# Reshaping a minibinder against an HNH nuclease domain protein

Let's begin with the surface our binder covers. The target, an HNH nuclease domain-containing protein, presents a cysteine-bearing loop, neighbouring helices, and a second loop with an exposed phenylalanine. A 66-residue minibinder lays two helices and their adjoining loops across this patch.

Here is the target: MNNRKKRDNKLYSVTRKQAYERDNGQCVICGYRAEQCHHIVFRSQGGLSDLRNLACLCMQCHNQAHGVFAKEIRKHLLEEIEKRTDEYEKMQN

And here is the starting binder: QEEEDQDILSFLQMIANTKNPEFKAFLIRLAIRFLNGEPEDYPARNLSPEVREKIREFLREELREQ

Predicted starting complex, target first:
């Protein structure tokens, strides 16, 4: 088992809950009920579980994030999540 | 190629279901650019004429003012 993966799993256990709170349990793309917490930069591509790399998505939008438009969706998600996380962190203070 | 066509049609359904107006507008613009042959990584030019027309018709409906 990789120590980096163990550290990331511990981080994810916290940041997944924060992402659901930040995103109000709703899919960031379509606004329906979120069904999973998506890694915007995929784990297979070295993406980690920092809050700014997480977006709540429904299953349909998650599938599209892995589809033909994955690169463009990733770019837009990173911009959207940056804005949401900035606002979320202001509320934590 | 048939799988790619289905991915595009599924993408249009995602646009129709998108409630966030800013994100919806982004997805619509992406679909329009795709039809105009701008994506380097996506072979939009290989879509069947029937599928391309369905995409155009969908976008006209989504952009129509009431």
């Amino acid at each position: 088992m990789n120590n980096r993966k163990k550290r990331d799993n511990k981080l994810y256990s916290v940041t997944r809950k924060q992402a659901y709170e930040r995103d109000n349990g709703q899919c960031v793309i379509c606004g329906y009920r979120a069904e999973q917490c998506h890694h915007i930069v995929f784990r297979s591509q070295g993406g980690l579980s920092d809050l700014r790399n997480l977006a709540c998505l429904c299953m349909q939008c998650h599938n599209q994030a892995h589809g033909v438009f994955a690169k463009e969706i990733r770019k837009h998600l990173l911009e959207e999540i940056e804005k949401r996380t900035d606002e979320y962190e202001k509320m934590q203070n | 190629q048939e799988e790619e066509d289905q991915d595009i049609l599924s993408f249009l359904q995602m646009i129709a279901n998108t409630k966030n107006p800013e994100f919806k507008a982004f997805l619509i613009r992406l679909a329009i650019r795709f039809l105009n042959g701008e994506p380097e990584d996506y072979p939009a030019r290989n879509l069947s004429p029937e599928v391309r027309e369905k995409i155009r018709e969908f976008l006209r409906e989504e952009l129509r003012e009431q």

Every structure and outcome we discuss is a computed view of the interface, with no laboratory measurement behind it. We compare each design with its parent, the best design so far.

## D7A/F11Y/M14R/E22L

We start with four substitutions. Binder D7 grazes target Q64, F11 rests on Q64 and F69, M14 lies against I29, C61 and Q64, and E22 pairs with K83 near the like-charged E80.

The combination is expected to hurt. The binder cannot be placed reliably, so contacts offer no explanation, though arginine's charge may suit methionine's partly nonpolar site poorly.

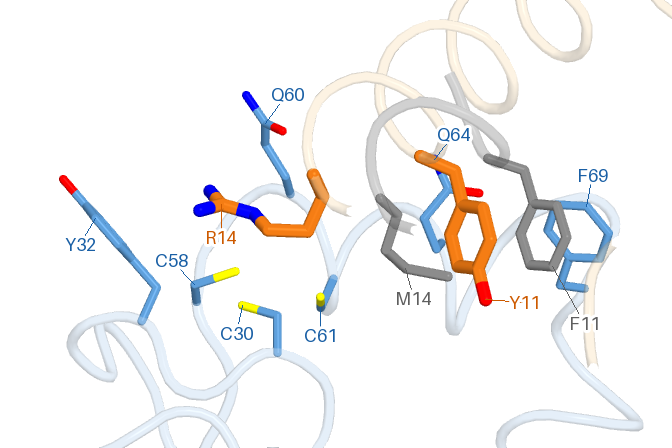
M14R and F11Y near target C61, Q64 and F69, with old side chains gray, new ones orange and target residues blue. Here and below, any dashes link polar atoms that lie close in one sampled model; the discussion ignores those that don't recur across predictions.

## D7E/M14I/T18A/Y42F

D7 and M14 change again, alongside T18, which touches target C30, and Y42, which contacts target F69 and hydrogen-bonds to E72 and the V68 backbone.

The modelled interaction gets weaker, leaving no dependable pose. Losing the tyrosine hydroxyl could contribute, but we cannot separate the four substitutions.

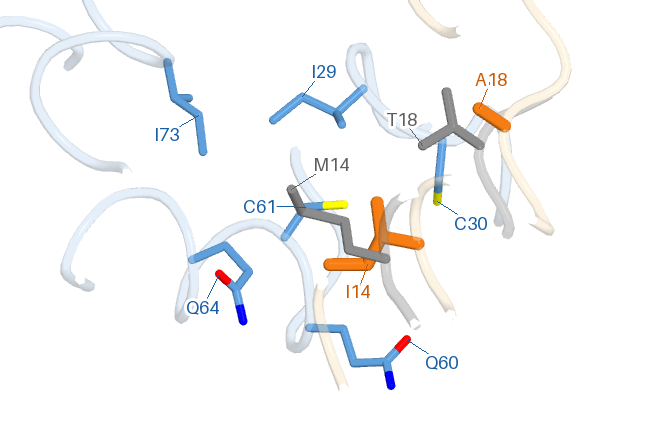
M14I and T18A near target I29, C30, C61 and Q64.

## L30I

Now a single substitution: L30, in the binder's second helix, sits against target F69 and E72.

Isoleucine is predicted to impair binding, and the placement becomes uncertain. Branching closer to the backbone may fit awkwardly in this particular parent.

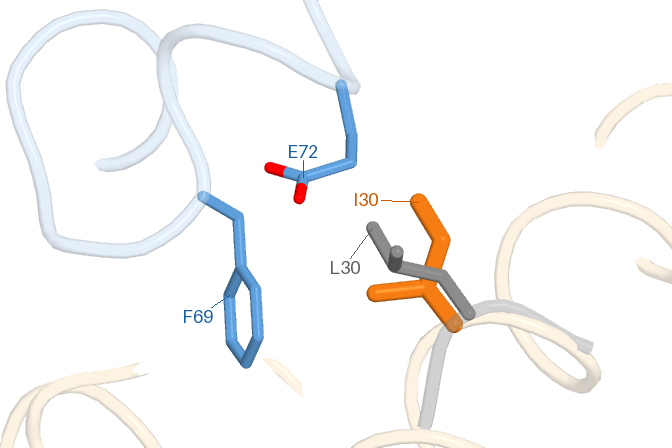
L30I beside target F69 and E72.

## T18N

Binder T18 lies in the loop after the first helix, touching target C30. What happens with asparagine?

The modelled interface improves greatly, and this becomes our parent. N18 keeps the C30 contact and hydrogen-bonds to the target's I29 backbone. Nearby, binder N17 trades packing on target Y32 for a backbone hydrogen bond, and binder N20 bonds to the V28 backbone. Asparagine probably helps align the two loops so that their polar groups meet.

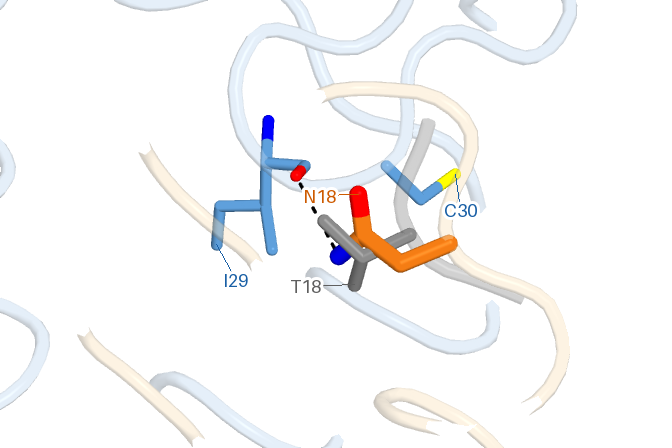
T18N beside target I29 and C30.

## N17R/R33E/F34L/Y42R

In this parent, N17 bonds to target Y32, R33 forms a salt bridge with target E72, and F34 and Y42 both touch target F69.

Predicted binding is about the same, so the parent stays. R17 adds packing on target C30, Y32 and Q60, with a hydrogen bond to Q60. L34 and R42 still reach F69, and R42 takes over the E72 salt bridge that E33 gives up. Gains and losses may cancel.

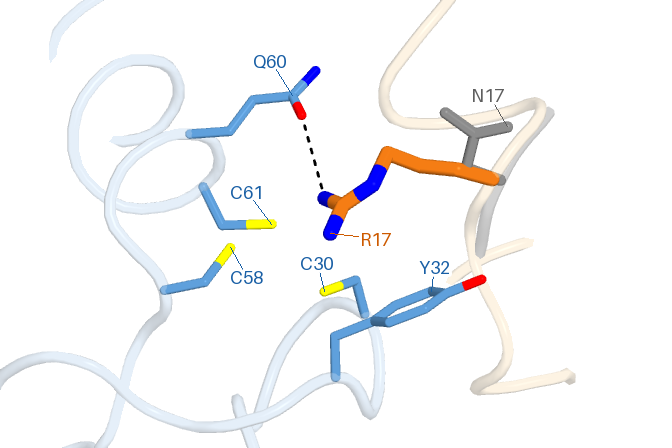
N17R near target C30, Y32 and Q60.

## K19T/N20Y/F26L

Binder K19 pairs backbone to backbone with target C30 and lies over G31 and Y32. N20 bonds to the target's V28 backbone, while F26 covers target E72, I73 and H76.

This design is expected to be a much weaker binder. Without a trustworthy pose, we can only suspect disturbed loop pairing, the loss of the aromatic ring at position 26, or both.

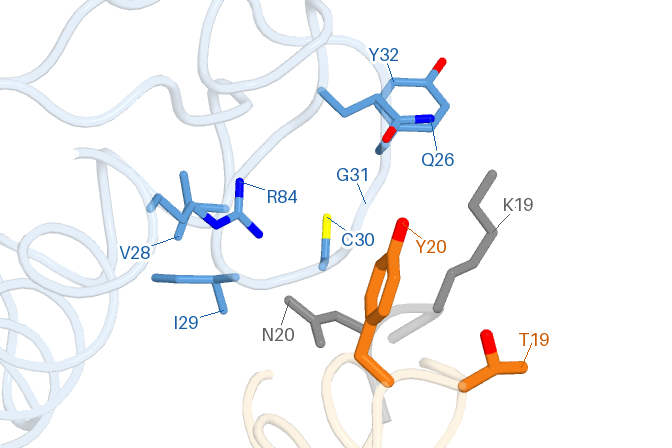
N20Y and K19T near target V28, C30, G31 and Y32.

## D5T/P39I/Y42V

Neither D5 nor P39 keeps steady contact with the target, and Y42 leans on target F69.

Together, these substitutions are expected to help, and we carry them forward. I39 reaches target F69 and E72, and V42 meets V68 and F69. Binder D41 exchanges its closeness to the like-charged E72 for a salt bridge with target K71. Both nonpolar packing and better charge pairing plausibly contribute.

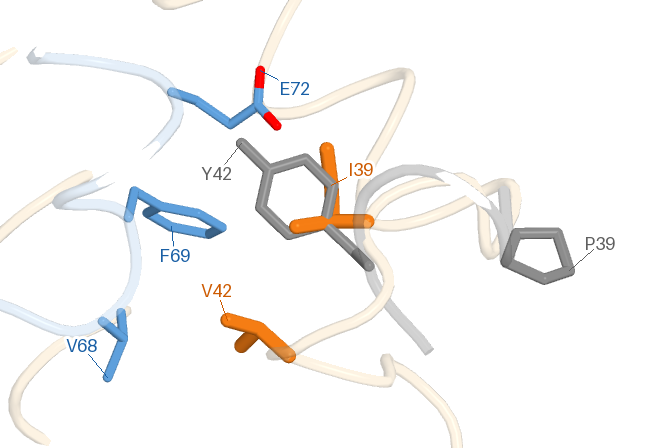
Y42V and P39I near target V68, F69 and E72, with the old binder laid onto the new pose.

## M14W/F23V/F26A

Here one side chain grows and two shrink. M14 contacts target I29, C61 and Q64; F23 nestles against target V28, I29, H76 and L77; and F26 spans target E72, I73 and H76.

The modelled interface deteriorates sharply, and no clear arrangement emerges. Removing both phenyl rings probably leaves gaps, while tryptophan may crowd its site.

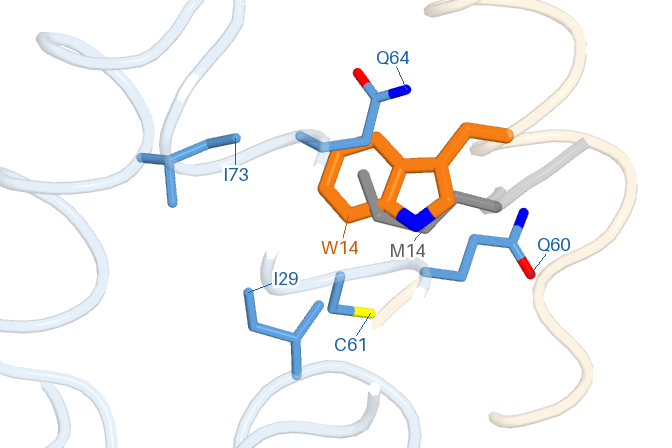
M14W near target I29, Q60, C61 and Q64.

## F11I/N18G/F23Y/F34L

F11 touches target Q64 and shares F69 with binder F34. N18 bonds to the target's I29 backbone, and F23 sits between that loop and target H76 and L77.

The modelled interaction gets much weaker. I11 and L34 retain F69, but I11 loses Q64 and G18 loses the hydrogen bond. Y23 leaves H76 and L77, lying along the target loop and bonding to R84. Loss of the anchors at positions 18 and 23 is a likely explanation, though neither is isolated.

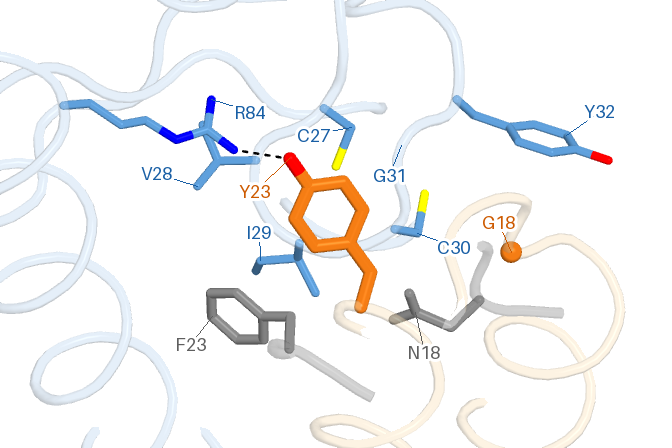
F23Y and N18G near target I29, C30, G31 and R84.

## K19R

Recall that binder K19 bonds through its backbone to target C30 and touches G31 and Y32.

With arginine, the modelled interaction hardly changes, and we keep the parent. The C30 bond and Y32 contact survive, although the G31 contact and binder N20's packing against C30 disappear. The backbone bond, available to either residue, may be what matters most.

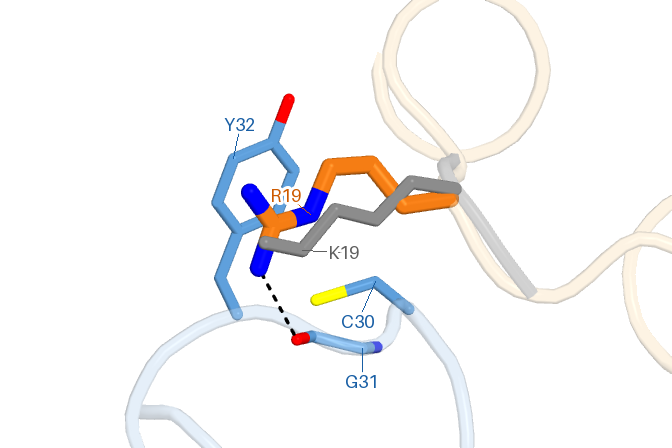
K19R beside target C30, G31 and Y32.

## S10H/N18I/K19Y/R33H

S10 only brushes target Q60 and Q64. N18 and K19 hydrogen-bond to the target backbone at I29 and C30, and R33 pairs with target E72.

This set is predicted to impair binding severely. We have no reliable structure to inspect, but isoleucine lacks asparagine's amide, and a mostly neutral histidine is probably a poor partner for E72.

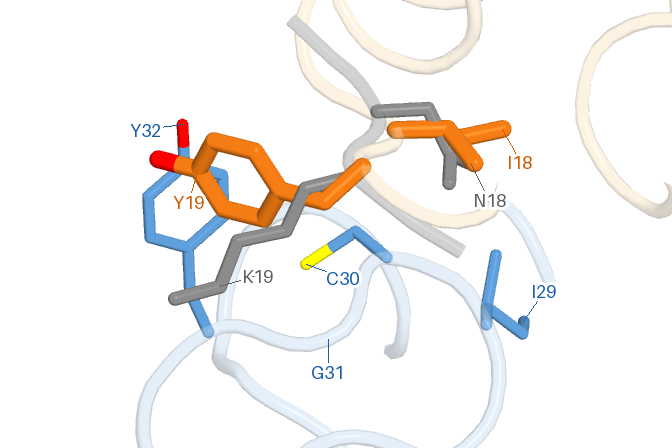
K19Y and N18I near target I29, C30, G31 and Y32, with the variant laid onto the parent's pose.

## L30I in the current parent

We meet this substitution again, with binder L30 still against target F69 and E72.

This time the modelled interface holds about level, and the parent stays. I30 touches the same target residues. Perhaps the substitutions adopted since make room for a small change in shape; an outcome can depend on its background.

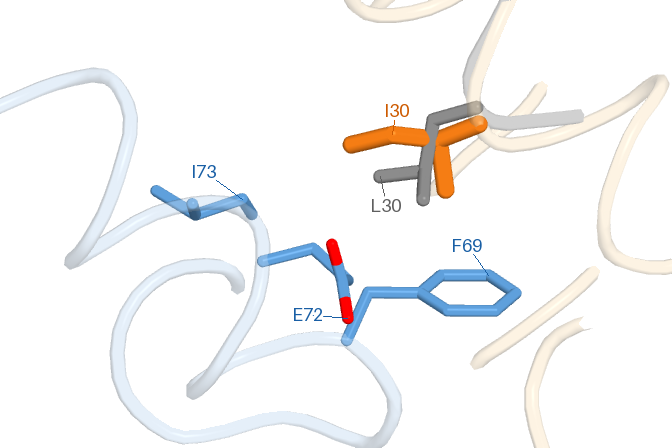
L30I beside target F69, E72 and I73.

## I8M/M14V/K19R/N20R

I8 touches target F69, and M14 meets target I29, C61 and Q64. K19 and N20 bond to the target backbone at C30 and V28, respectively.

The result is expected to be a stronger binder and becomes the parent. M8 keeps F69, V14 sits on target Q60 and C61, and both arginines preserve the backbone bonds. R20 also reaches target G31 and forms a salt bridge with E80, despite the target's positive R84 nearby. That bridge may help, but only K19R has been tried alone, with little effect.

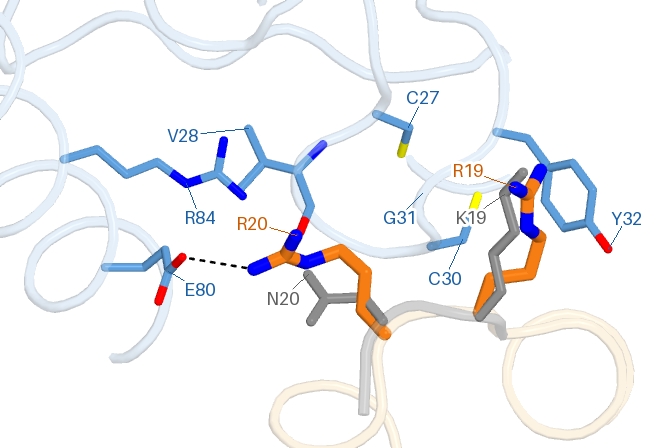
N20R and K19R near target V28, C30, Y32, E80 and R84.

## P43D

P43 sits in a binder loop without a lasting target contact.

Aspartate is expected to neither help nor hurt, and is not kept. It also stays clear of the target, which probably explains the result. Elsewhere, binder R20 swaps its E80 salt bridge for packing on target I29 and hydrogen bonds to Q26 and the C27 backbone.

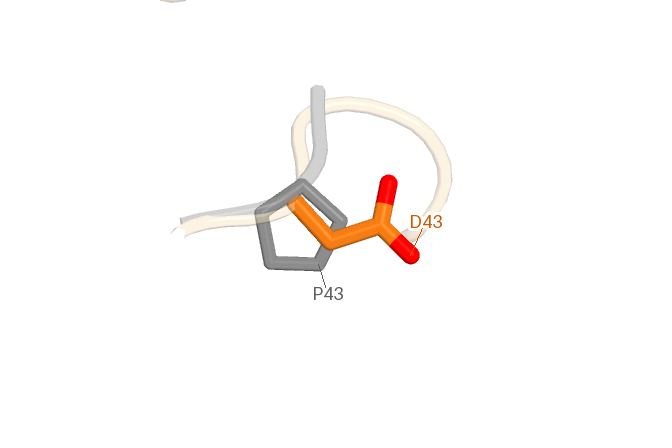
P43D, with no target residue close enough to draw.

## F26A

Now F26, which covers target E72, I73 and H76, becomes alanine on its own.

This is expected to hurt a great deal. A26 reaches only H76, suggesting that the ring supplies important packing. R20 rearranges just as it does with P43D, so that shift is unlikely to be the cause.

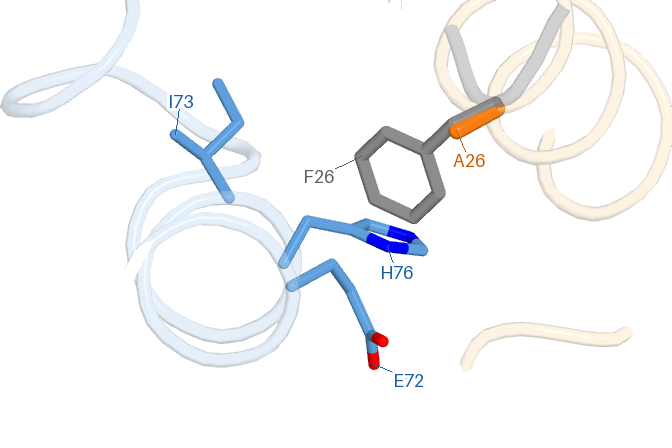
F26A beside target E72, I73 and H76.

## I32F

I32, in the binder's second helix, has no consistent partner on the target.

Predicted binding is essentially unchanged, and the parent stands. F32 finds no partner either, so its extra bulk presumably lies outside the interface.

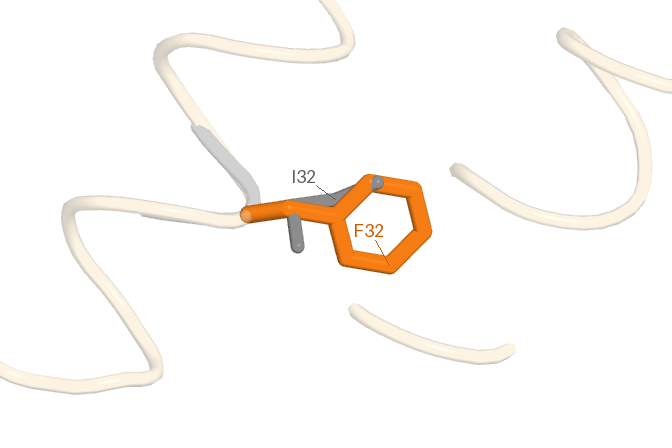
I32F, with no target residue near enough to show.

## What this target wants

The best design carries D5T/I8M/M14V/T18N/K19R/N20R/P39I/Y42V and is expected to be a far stronger binder than the start.

Its sequence is: QEEETQDMLSFLQVIANNRRPEFKAFLIRLAIRFLNGEIEDVPARNLSPEVREKIREFLREELREQ

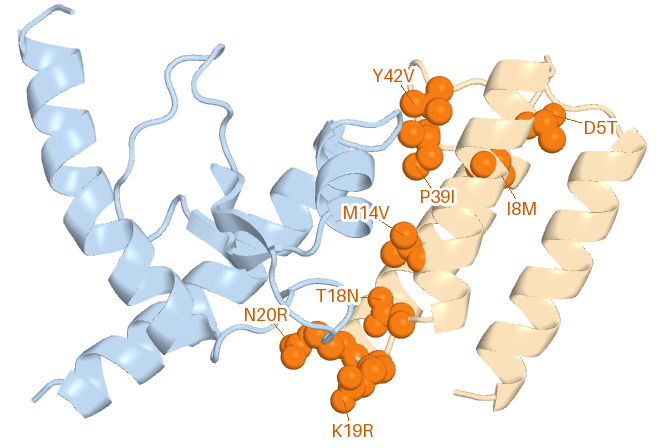
The final complex, with the target pale blue, the binder pale orange and side chains that differ from the start as orange spheres.

So what do the predictions favor? First, a binder loop that hydrogen-bonds along the target from V28 to Y32. Asparagine at position 18 is the clearest single gain. Lysine or arginine serves at 19, and arginine at 20 can reach target E80.

Second, they favor aromatic packing against the target helix around H76. The evidence is direct for binder F26 and comes from combined substitutions for F23. Third, they favor nonpolar side chains around target F69, from binder positions 8, 11, 30, 34 and 42, with a positive residue such as R33 beside target E72.

The predictions argue against shrinking F26 and, less directly, against replacing N18 or F23. Position 14 accepts methionine or valine, while arginine, isoleucine and tryptophan appear only in combinations predicted to bind more weakly. At positions 32 and 43, which stay clear of the target, the substitutions tried offer no predicted benefit.